# Side-chain replacements in a nanobody against Megamonas acylphosphatase

The target was acylphosphatase from Megamonas.

Target sequence: MTDVKRYKAILTGRVQGVGLRFFTMENASKLGLTGWVKNMADGTVHLEVQGEDSVITEFVNIIKKGNFIINVETFDAEEIPVIEEEKAFIIRN

Starting nanobody, numbered sequentially along the chain: QVQLQESGGGLVQAGGSLRLSCTTSGFIFILFVMSWFRQAPGEEREFVGEIAALGGPTRYADSVKGRFTISRDNAKNTFYLQMNSLKTEDTAVYYCARNKFIGGSTSESYFDPWGQGTQVTVSS

Co-folded model of the target and the binder:
């Protein structure tokens, strides 16, 4: 039985205006994770991600690695309740 | 099972150094702020320092700033306390703990789980 968990997180660094939300959505979708990602007015990016811990670990490592433009300096997270029947990972505005 | 286990404590002369390790399992280590606390006999647990998730910034209690350094090895699910220039006042049981909430706090209620502790004794 797979143990599904959900986390909220706040990301800082070179995270807005650099394609991070699309990068995040594409990688979460490829991994079968659900949740959302959003730019915040204070310059941070907030996200929620749901799935199996081993898959979420892979996802977090991908986001941490970033790419040539994206640079996540901090990633501060908290476990939150699972949302039943969530089907996709989306970008929120 | 979420577990934390400290190691590396012992007896050391004042001015010496020790490196403590905290090995973790049962949770996604890289997501969480991790902290060291210490407790001398008859005292409350005292915040020593923390390291942000992903190996980001560190923060220290004033009493140890400049002498102690926290680092983490995310591949090994382990983080460390390097203690230099030890003083007899540093004698305590040292605990590692996971911060389970976003935002900073040194309140014990923000941390779960805790390790069992490792004794550090600094002799003059």
């Amino acid at each position: 039985m797979t143990d599904v968990k959900r986390y909220k997180a706040i990301l800082t660094g070179r995270v807005q205006g650099v394609g991070l939300r699309f990068f995040t959505m594409e990688n979460a979708s490829k991994l079968g994770l659900t949740g959302w990602v959003k730019n915040m007015a204070d310059g941070t990016v907030h996200l929620e991600v749901q799935g199996e811990d081993s898959v979420i670990t892979e996802f977090v490592n991908i986001i941490k690695k970033g790419n040539f433009i994206i640079n996540v300096e901090t990633f501060d997270a908290e476990e939150i309740p699972v949302i039943e029947e969530e089907k996709a990972f989306i970008i929120r505005n | 099972q979420v577990q934390l286990q400290e190691s590396g404590g012992g007896l050391v002369q004042a001015g010496g150094s020790l490196r403590l390790s905290c090995t973790t399992s049962g949770f996604i280590f890289i997501l969480f702020v991790m902290s060291w606390f210490r407790q001398a006999p008859g005292e409350e647990r005292e915040f020593v320092g923390e390291i942000a998730a992903l190996g980001g910034p560190t923060r220290y209690a004033d009493s140890v700033k400049g002498r102690f350094t926290i680092s983490r090895d995310n591949a090994k699910n382990t983080f460390y306390l390097q203690m230099n220039s030890l003083k007899t006042e540093d004698t305590a049981v040292y605990y590692c703990a996971r911060n389970k909430f976003i935002g900073g706090s040194t309140s014990e209620s923000y941390f779960d789980p805790w390790g069992q502790g490792t004794q550090v004794t600094v002799s003059s």

All structures and binding outcomes here were predicted by computation, and none was measured.

## 1. p.Leu54Phe + p.Ile102Leu

The binder's Leu54, in CDR2, rested against target Lys64 and Phe75. Its Ile102, in CDR3, contacted target Lys8, Ile10, Asp76, Ala77 and Glu78, with a backbone hydrogen bond to Glu78.

By the model, this variant was far less likely to bind than the starting design, which remained the running best. No reliable binding pose emerged, and neither replacement could be blamed individually.

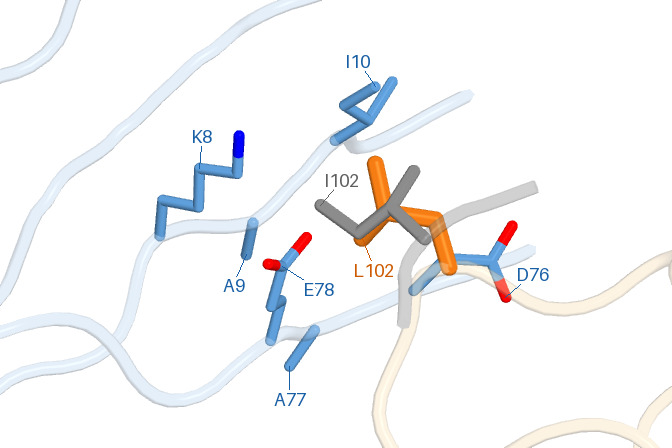
The site of p.Ile102Leu, with the old side chain gray, the new one orange, and target residues including Lys8, Ile10 and Glu78 blue. In every panel, a dashed line is a polar contact in that particular model; the text follows the consensus of the predictions, so the two can differ.

## 2. p.Leu54Phe + p.Lys100Ala + p.Phe101Arg

Binder Leu54 lay against target Lys64 and Phe75. In CDR3, Lys100 grazed target Glu78 and Phe101 packed against it.

The model rated this variant far more likely to bind, and it became the running best. Phe54 kept leucine's partners and added target Val60, while Ala100 and Arg101 met Glu78 much as their predecessors had. Binder Leu31 lost its backbone hydrogen bond with target Ala77, and binder Pro57 left target Thr74. Fuller hydrophobic packing by the ring and a positive charge beside Glu78 may both have helped.

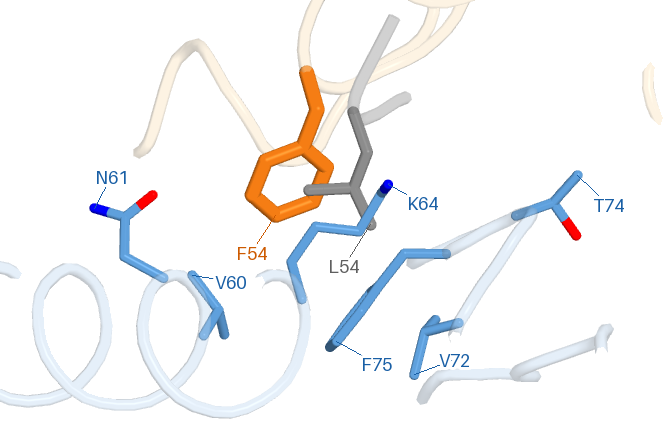
The p.Leu54Phe replacement among target Val60, Lys64, Val72 and Phe75.

## 3. p.Ile28Pro

Ile28, in CDR1, lay against target Tyr7 and the helix residues Asp53, Ile56 and Thr57.

Binding became far less likely in the model, so the replacement was dropped. The nanobody could not be placed with confidence. Proline is shorter and restricts the backbone, and in this sequence the loop may have been unable to make up for isoleucine's packing.

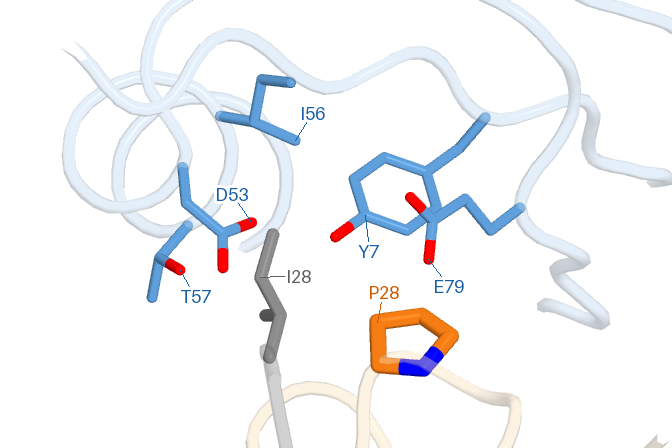
The p.Ile28Pro replacement beside target Tyr7, Asp53, Ile56 and Thr57.

## 4. p.Phe27His + p.Leu31Ile + p.Phe54Tyr

In CDR1, Phe27 brushed target Asp53, and Leu31 sat among target Tyr7, Val60, Phe75 and Ala77. Binder Phe54 covered target Val60, Lys64 and Phe75.

This combination was computed to be far less likely to bind than the running best. It gave no dependable pose. Isoleucine's branching near the backbone or tyrosine's hydroxyl may have fitted the hydrophobic patch poorly.

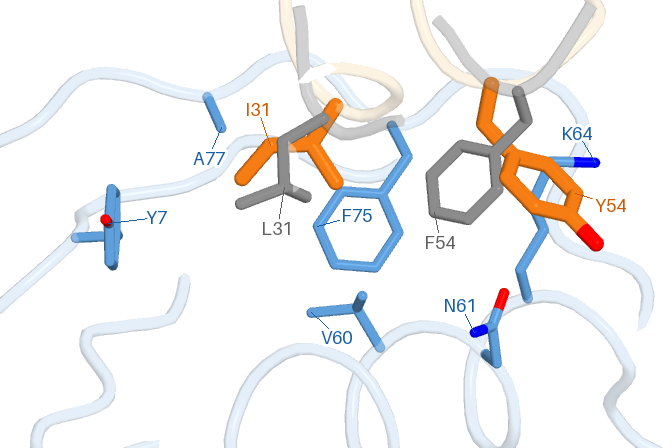
Replacements p.Phe54Tyr + p.Leu31Ile, overlaid on the earlier design's pose, with target Tyr7, Val60, Lys64 and Phe75.

## 5. p.Ile28Pro + p.Phe32Arg + p.Ala100Arg

Binder Ile28 bridged the target's Tyr7 and helix. Phe32, also in CDR1, leaned on that same tyrosine, and binder Ala100 grazed target Glu78.

The running best stood, since the model found this variant far less likely to bind. No trustworthy contacts were available to explain why. Proline alone had already done badly in this background, leaving the arginines' effects unknown.

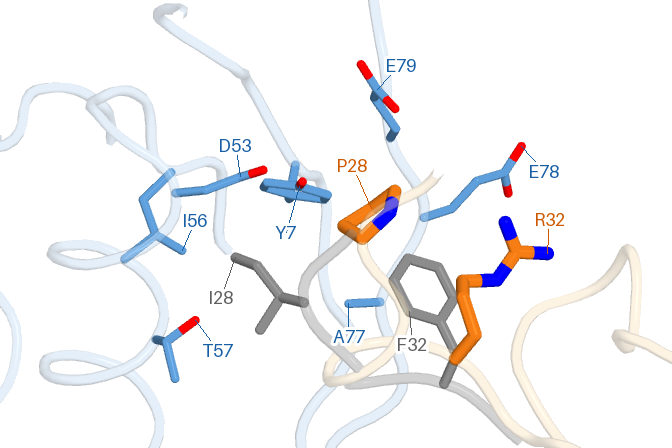
Replacements p.Ile28Pro + p.Phe32Arg near target Tyr7, Asp53 and Ala77.

## 6. p.Ala53Val

Ala53, in CDR2, made only glancing contact with target Phe75.

Valine made the nanobody far less likely to bind, by the model, and was not kept. The pose was uncertain, but a bulkier, wholly nonpolar side chain may have been hard to accommodate against the target strand.

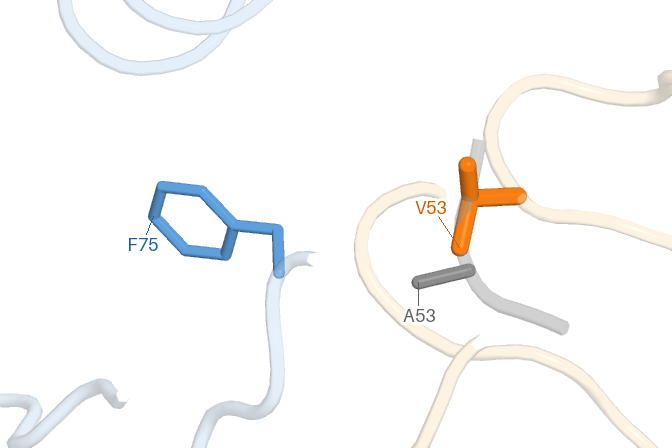
The p.Ala53Val replacement next to target Phe75.

## 7. p.Val33Arg

Val33, in CDR1, had no consistent contact with the target.

The model judged this variant more likely to bind, making it the running best. Arg33 formed a salt bridge with target Asp76. Its long, positively charged side chain reached a carboxylate that valine could not engage, which probably explained the gain.

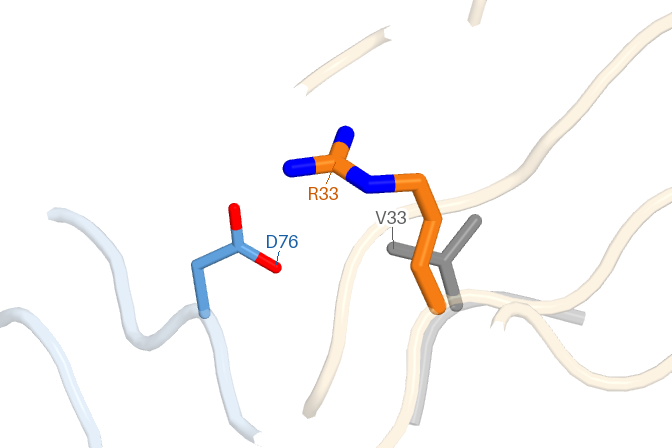
The p.Val33Arg replacement with target Asp76.

## 8. p.Ile30Phe + p.Phe32Arg + p.Ala100Lys

In CDR1, Ile30 contacted target Val60 and Phe32 contacted target Tyr7. Binder Ala100 lightly touched target Glu78.

Modelled binding was far less likely, and the running best was retained. Phe30 spread across target Thr57, Val60 and Asn61, while binder Ile28 lost Thr57. Arg32 only brushed target Ala77, and Lys100 still just grazed Glu78. Losing the aromatic partner of Tyr7 may have outweighed the wider contact with the helix.

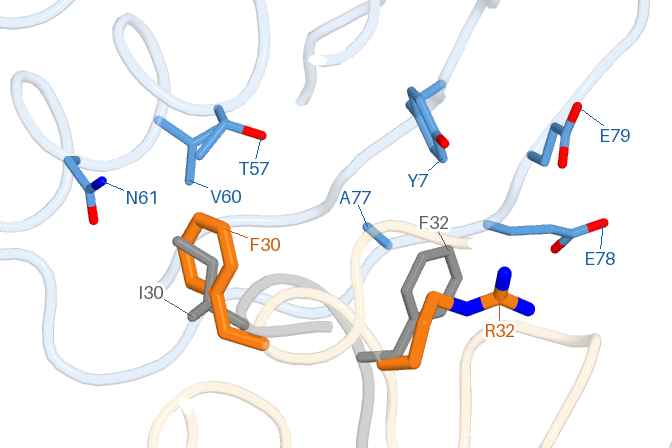
Replacements p.Ile30Phe + p.Phe32Arg with target Tyr7, Thr57, Val60, Asn61 and Ala77.

## 9. p.Leu31Asp + p.Arg101Ile

Binder Leu31 nestled among target Tyr7, Val60, Phe75 and Ala77, whereas binder Arg101 now only skimmed target Asp76, Ala77 and Glu78.

By the model the pair was far less likely to bind, and neither replacement was carried forward. No convincing pose was found. Burying aspartate's charge in a nonpolar patch was a plausible cause, although losing arginine near acidic residues could have contributed.

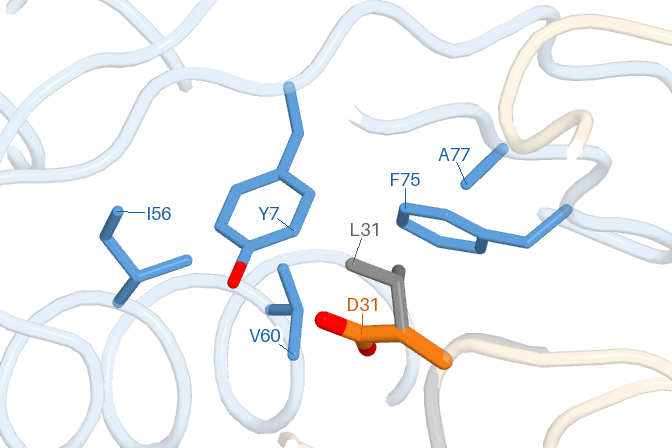
The p.Leu31Asp replacement, overlaid on the earlier design's pose, among target Tyr7, Val60, Phe75 and Ala77.

## 10. p.Ile28Pro + p.Pro57Ile

Binder Ile28 still contacted target Tyr7, Asp53, Ile56 and Thr57. Pro57, in CDR2, had no steady partner.

This variant was more likely to bind, according to the model, and took over as the running best. Pro28 kept Tyr7 and Asp53, and Ile57 grazed target Thr74. Neighbours covered what proline gave up: binder Ile30 gained target Thr57 and Asn61, and binder Leu31 gained target Ile56. Proline's effect thus seemed to depend on context. Both Arg33 and Ile57 had been absent from variant 3, and either might have made the difference.

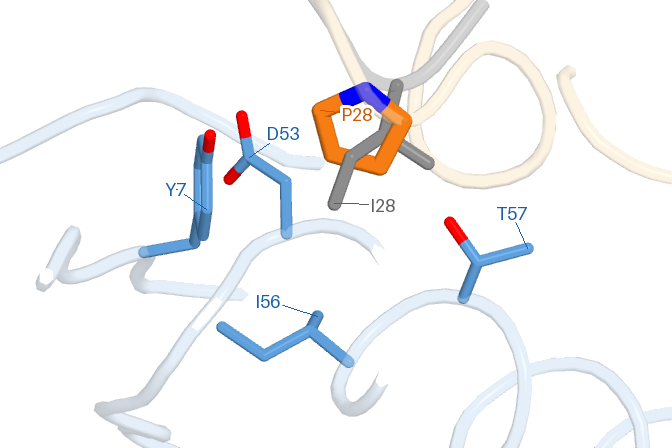
The p.Ile28Pro replacement with target Tyr7, Asp53, Ile56 and Thr57.

## 11. p.Pro28Trp + p.Ile30His + p.Ala53Val

Binder Pro28 met target Tyr7 and Asp53, and binder Ile30 lay along target Thr57, Val60 and Asn61. The binder's Ala53 now sat against target Phe75.

The model put this variant far below the running best in likelihood of binding. Its placement was unresolved. Valine had already been unfavourable alone, and bulky tryptophan or polar histidine may also have disturbed packing on the helix.

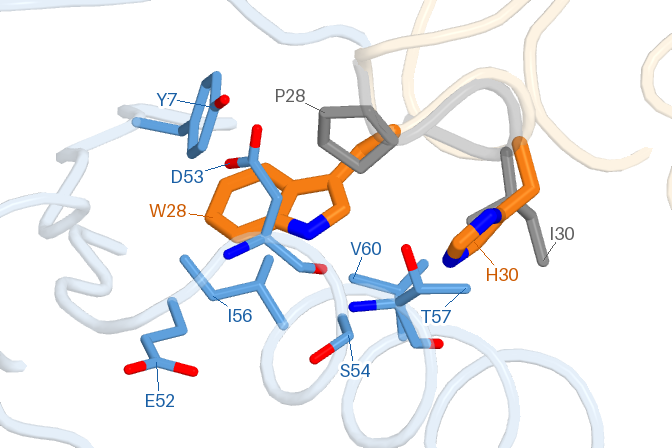
Replacements p.Pro28Trp + p.Ile30His, overlaid on the earlier design's pose, near target Tyr7, Asp53, Thr57 and Val60.

## 12. p.Ile102Gly + p.Glu108Pro

Binder Ile102 spanned two target strands, touching Lys8 and Ile10 on one and Asp76 to Glu78 on the other. Glu108, also in CDR3, made no lasting contact.

The result was less likely to bind in the model and was set aside. Gly102 merely brushed target Ala77, without the backbone hydrogen bond to Glu78. Pro108 found no partner, and binder Arg33 lost its packing against Asp76. Removing the side chain that joined the strands was the likeliest cause.

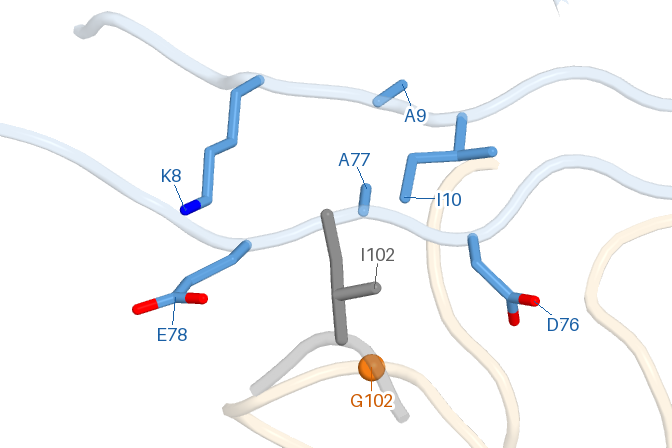
The p.Ile102Gly replacement over target Lys8, Ile10, Asp76, Ala77 and Glu78.

## 13. p.Ile30Gln + p.Arg101Tyr + p.Ile102Trp

Binder Ile30 touched target Thr57, Val60 and Asn61. In CDR3, Arg101 skimmed target Asp76 to Glu78, and Ile102 bridged the two strands.

Together these replacements made binding far less likely, by the model, and none was kept. Gln30 hydrogen-bonded to Asn61, and Tyr101 leaned on Glu78. Trp102 covered target Lys8, Ala9, Ile10 and Glu78 and hydrogen-bonded to the Asp76 backbone. These contacts apparently did not repay the losses: backbone hydrogen bonds from binder residue 102 to Glu78 and binder Gly103 to Asp76, and packing by binder residues 30 and 33.

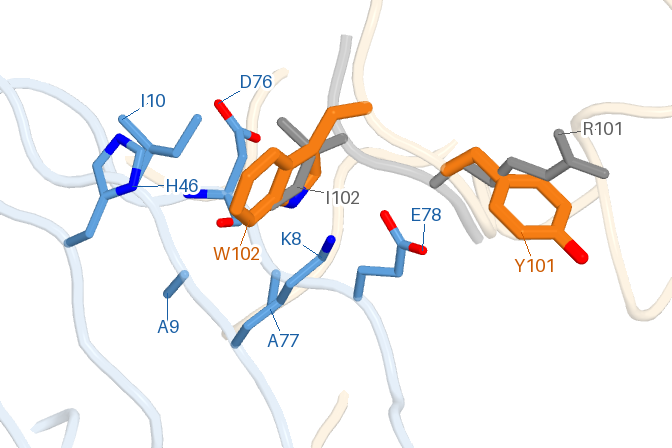
Replacements p.Ile102Trp + p.Arg101Tyr with target Lys8, Ala9, Ile10, Asp76 and Glu78.

## 14. p.Phe27Asn + p.Leu31Thr

Binder Phe27 grazed target Asp53, while binder Leu31 contacted target Tyr7, Ile56, Val60, Phe75 and Ala77.

Compared with the running best, this variant was predicted to be far less likely to bind. It had no reliable pose. Threonine was probably too short and polar to stand in for leucine, though its effect was not isolated.

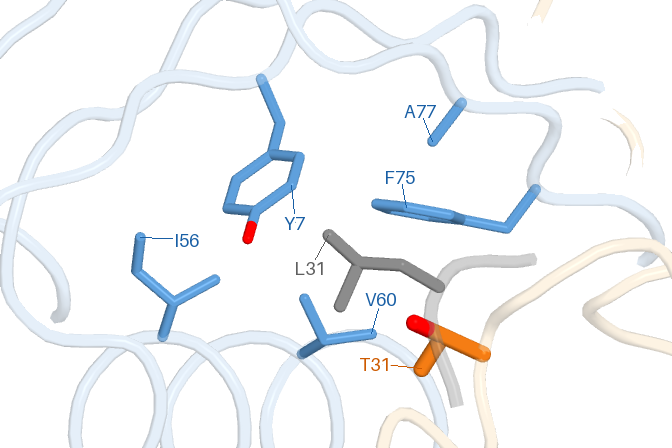
The p.Leu31Thr replacement, overlaid on the earlier design's pose, among target Tyr7, Ile56, Val60 and Phe75.

## 15. p.Arg33Leu + p.Ala53Thr + p.Ile102Arg

Binder Arg33 held the salt bridge to target Asp76, binder Ala53 abutted target Phe75, and binder Ile102 lay across both strands.

The model left the running best in place, rating this variant far less likely to bind. Leu33 touched Asp76 but could not pair with its charge. Thr53 packed against Phe75 and hydrogen-bonded to its backbone, while binder Leu31 lost that residue. Arg102 kept the backbone bond to target Glu78 but packed against only target Ile10 and Asp76. The missing salt bridge and reduced packing may both have mattered.

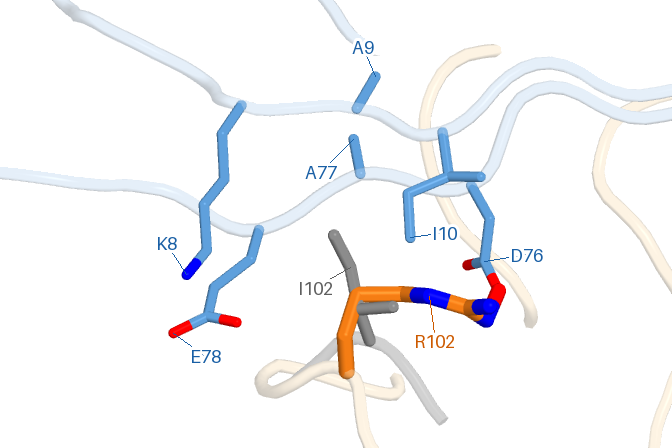
The p.Ile102Arg replacement beside target Lys8, Ile10, Asp76 and Glu78.

## 16. p.Pro28His + p.Phe54Tyr

Binder Pro28 rested on target Tyr7 and Asp53, and binder Phe54 on target Val60, Lys64, Val72 and Phe75.

Binding was far less likely by the model, and the pair was discarded. His28 hydrogen-bonded to target Asp53 and Thr57 but left Tyr7, and Tyr54 retained only Lys64. Binder Ile30 lost target Asn61, and binder Leu31 lost target Ile56 and Phe75. The hydroxyl may have kept the ring out of its nonpolar site, consistent with variant 4, although histidine could also have shifted CDR1.

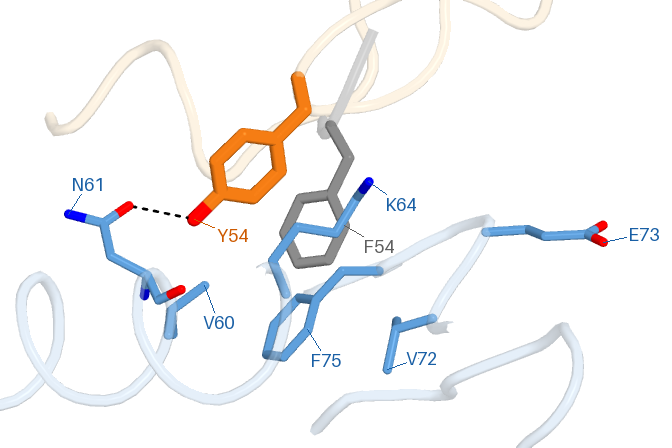
The p.Phe54Tyr replacement with target Val60, Lys64, Val72 and Phe75.

## 17. p.Ala53Ser + p.Ala100Thr + p.Thr106Val

Binder Ala53 adjoined target Phe75. In CDR3, Ala100 grazed target Glu78 and Thr106 had no regular contact.

The model found this variant less likely to bind than the running best. Ser53 exchanged packing against Phe75 for a hydrogen bond to its backbone. Thr100 brushed target Ala77 and Glu78, Val106 remained unengaged, and binder Arg33 lost packing against target Asp76. The new bond may not have offset the lost packing and the cost of stripping water from a hydroxyl.

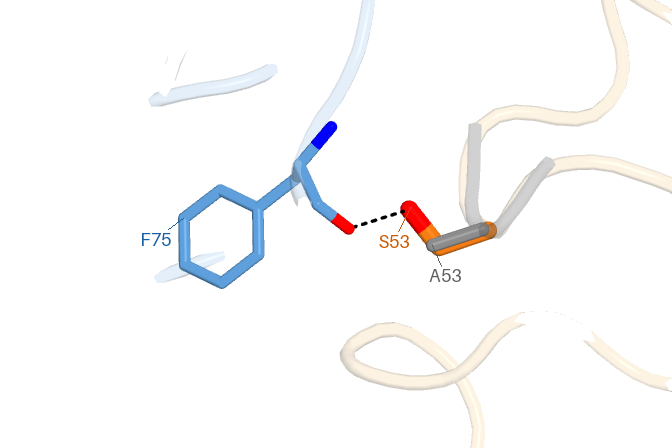
The p.Ala53Ser replacement next to target Phe75.

## The overall best design

Variant 10 was the best overall, and far more likely to bind than the start, by the model. It carried p.Ile28Pro + p.Val33Arg + p.Leu54Phe + p.Pro57Ile + p.Lys100Ala + p.Phe101Arg, and its interface was predicted with confidence.

Final sequence: QVQLQESGGGLVQAGGSLRLSCTTSGFPFILFRMSWFRQAPGEEREFVGEIAAFGGITRYADSVKGRFTISRDNAKNTFYLQMNSLKTEDTAVYYCARNARIGGSTSESYFDPWGQGTQVTVSS

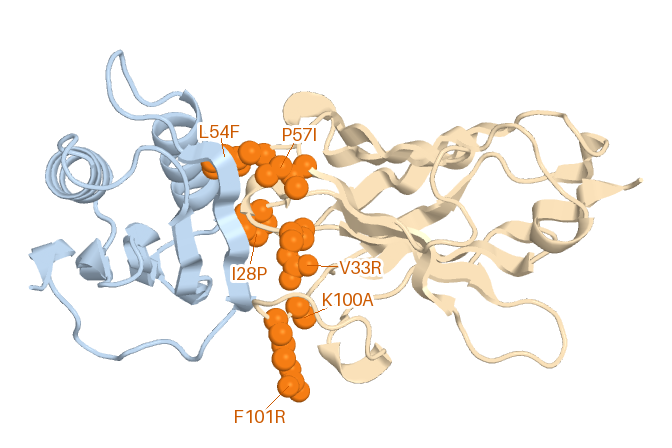
The whole final complex, with the target pale blue, the binder pale orange, and side chains that differ from the start as orange spheres.

## What this target wants from a binder

The predictions favoured nonpolar side chains where the target's helix met its strands. Binder Leu31 and Phe54 shared target Val60 and Phe75, flanked by binder Ile30 on the helix, an aromatic Phe32 on target Tyr7 and a small Ala53 against Phe75. Along the strands, they favoured a long, positive Arg33 opposite target Asp76 and an aliphatic Ile102 reaching from target Ile10 to Glu78, supported by CDR3 backbone hydrogen bonds. Proline at binder position 28 was favoured only in a design that also carried Arg33 and Ile57.

The predictions argued against valine at binder position 53. With less certainty, because the replacements came in groups, they also disfavoured polar or charged groups at positions 30, 31, 32 and 54, and departures from Leu31 or Ile102. Variants that gained hydrogen bonds while giving up close packing were consistently less likely to bind, by the model.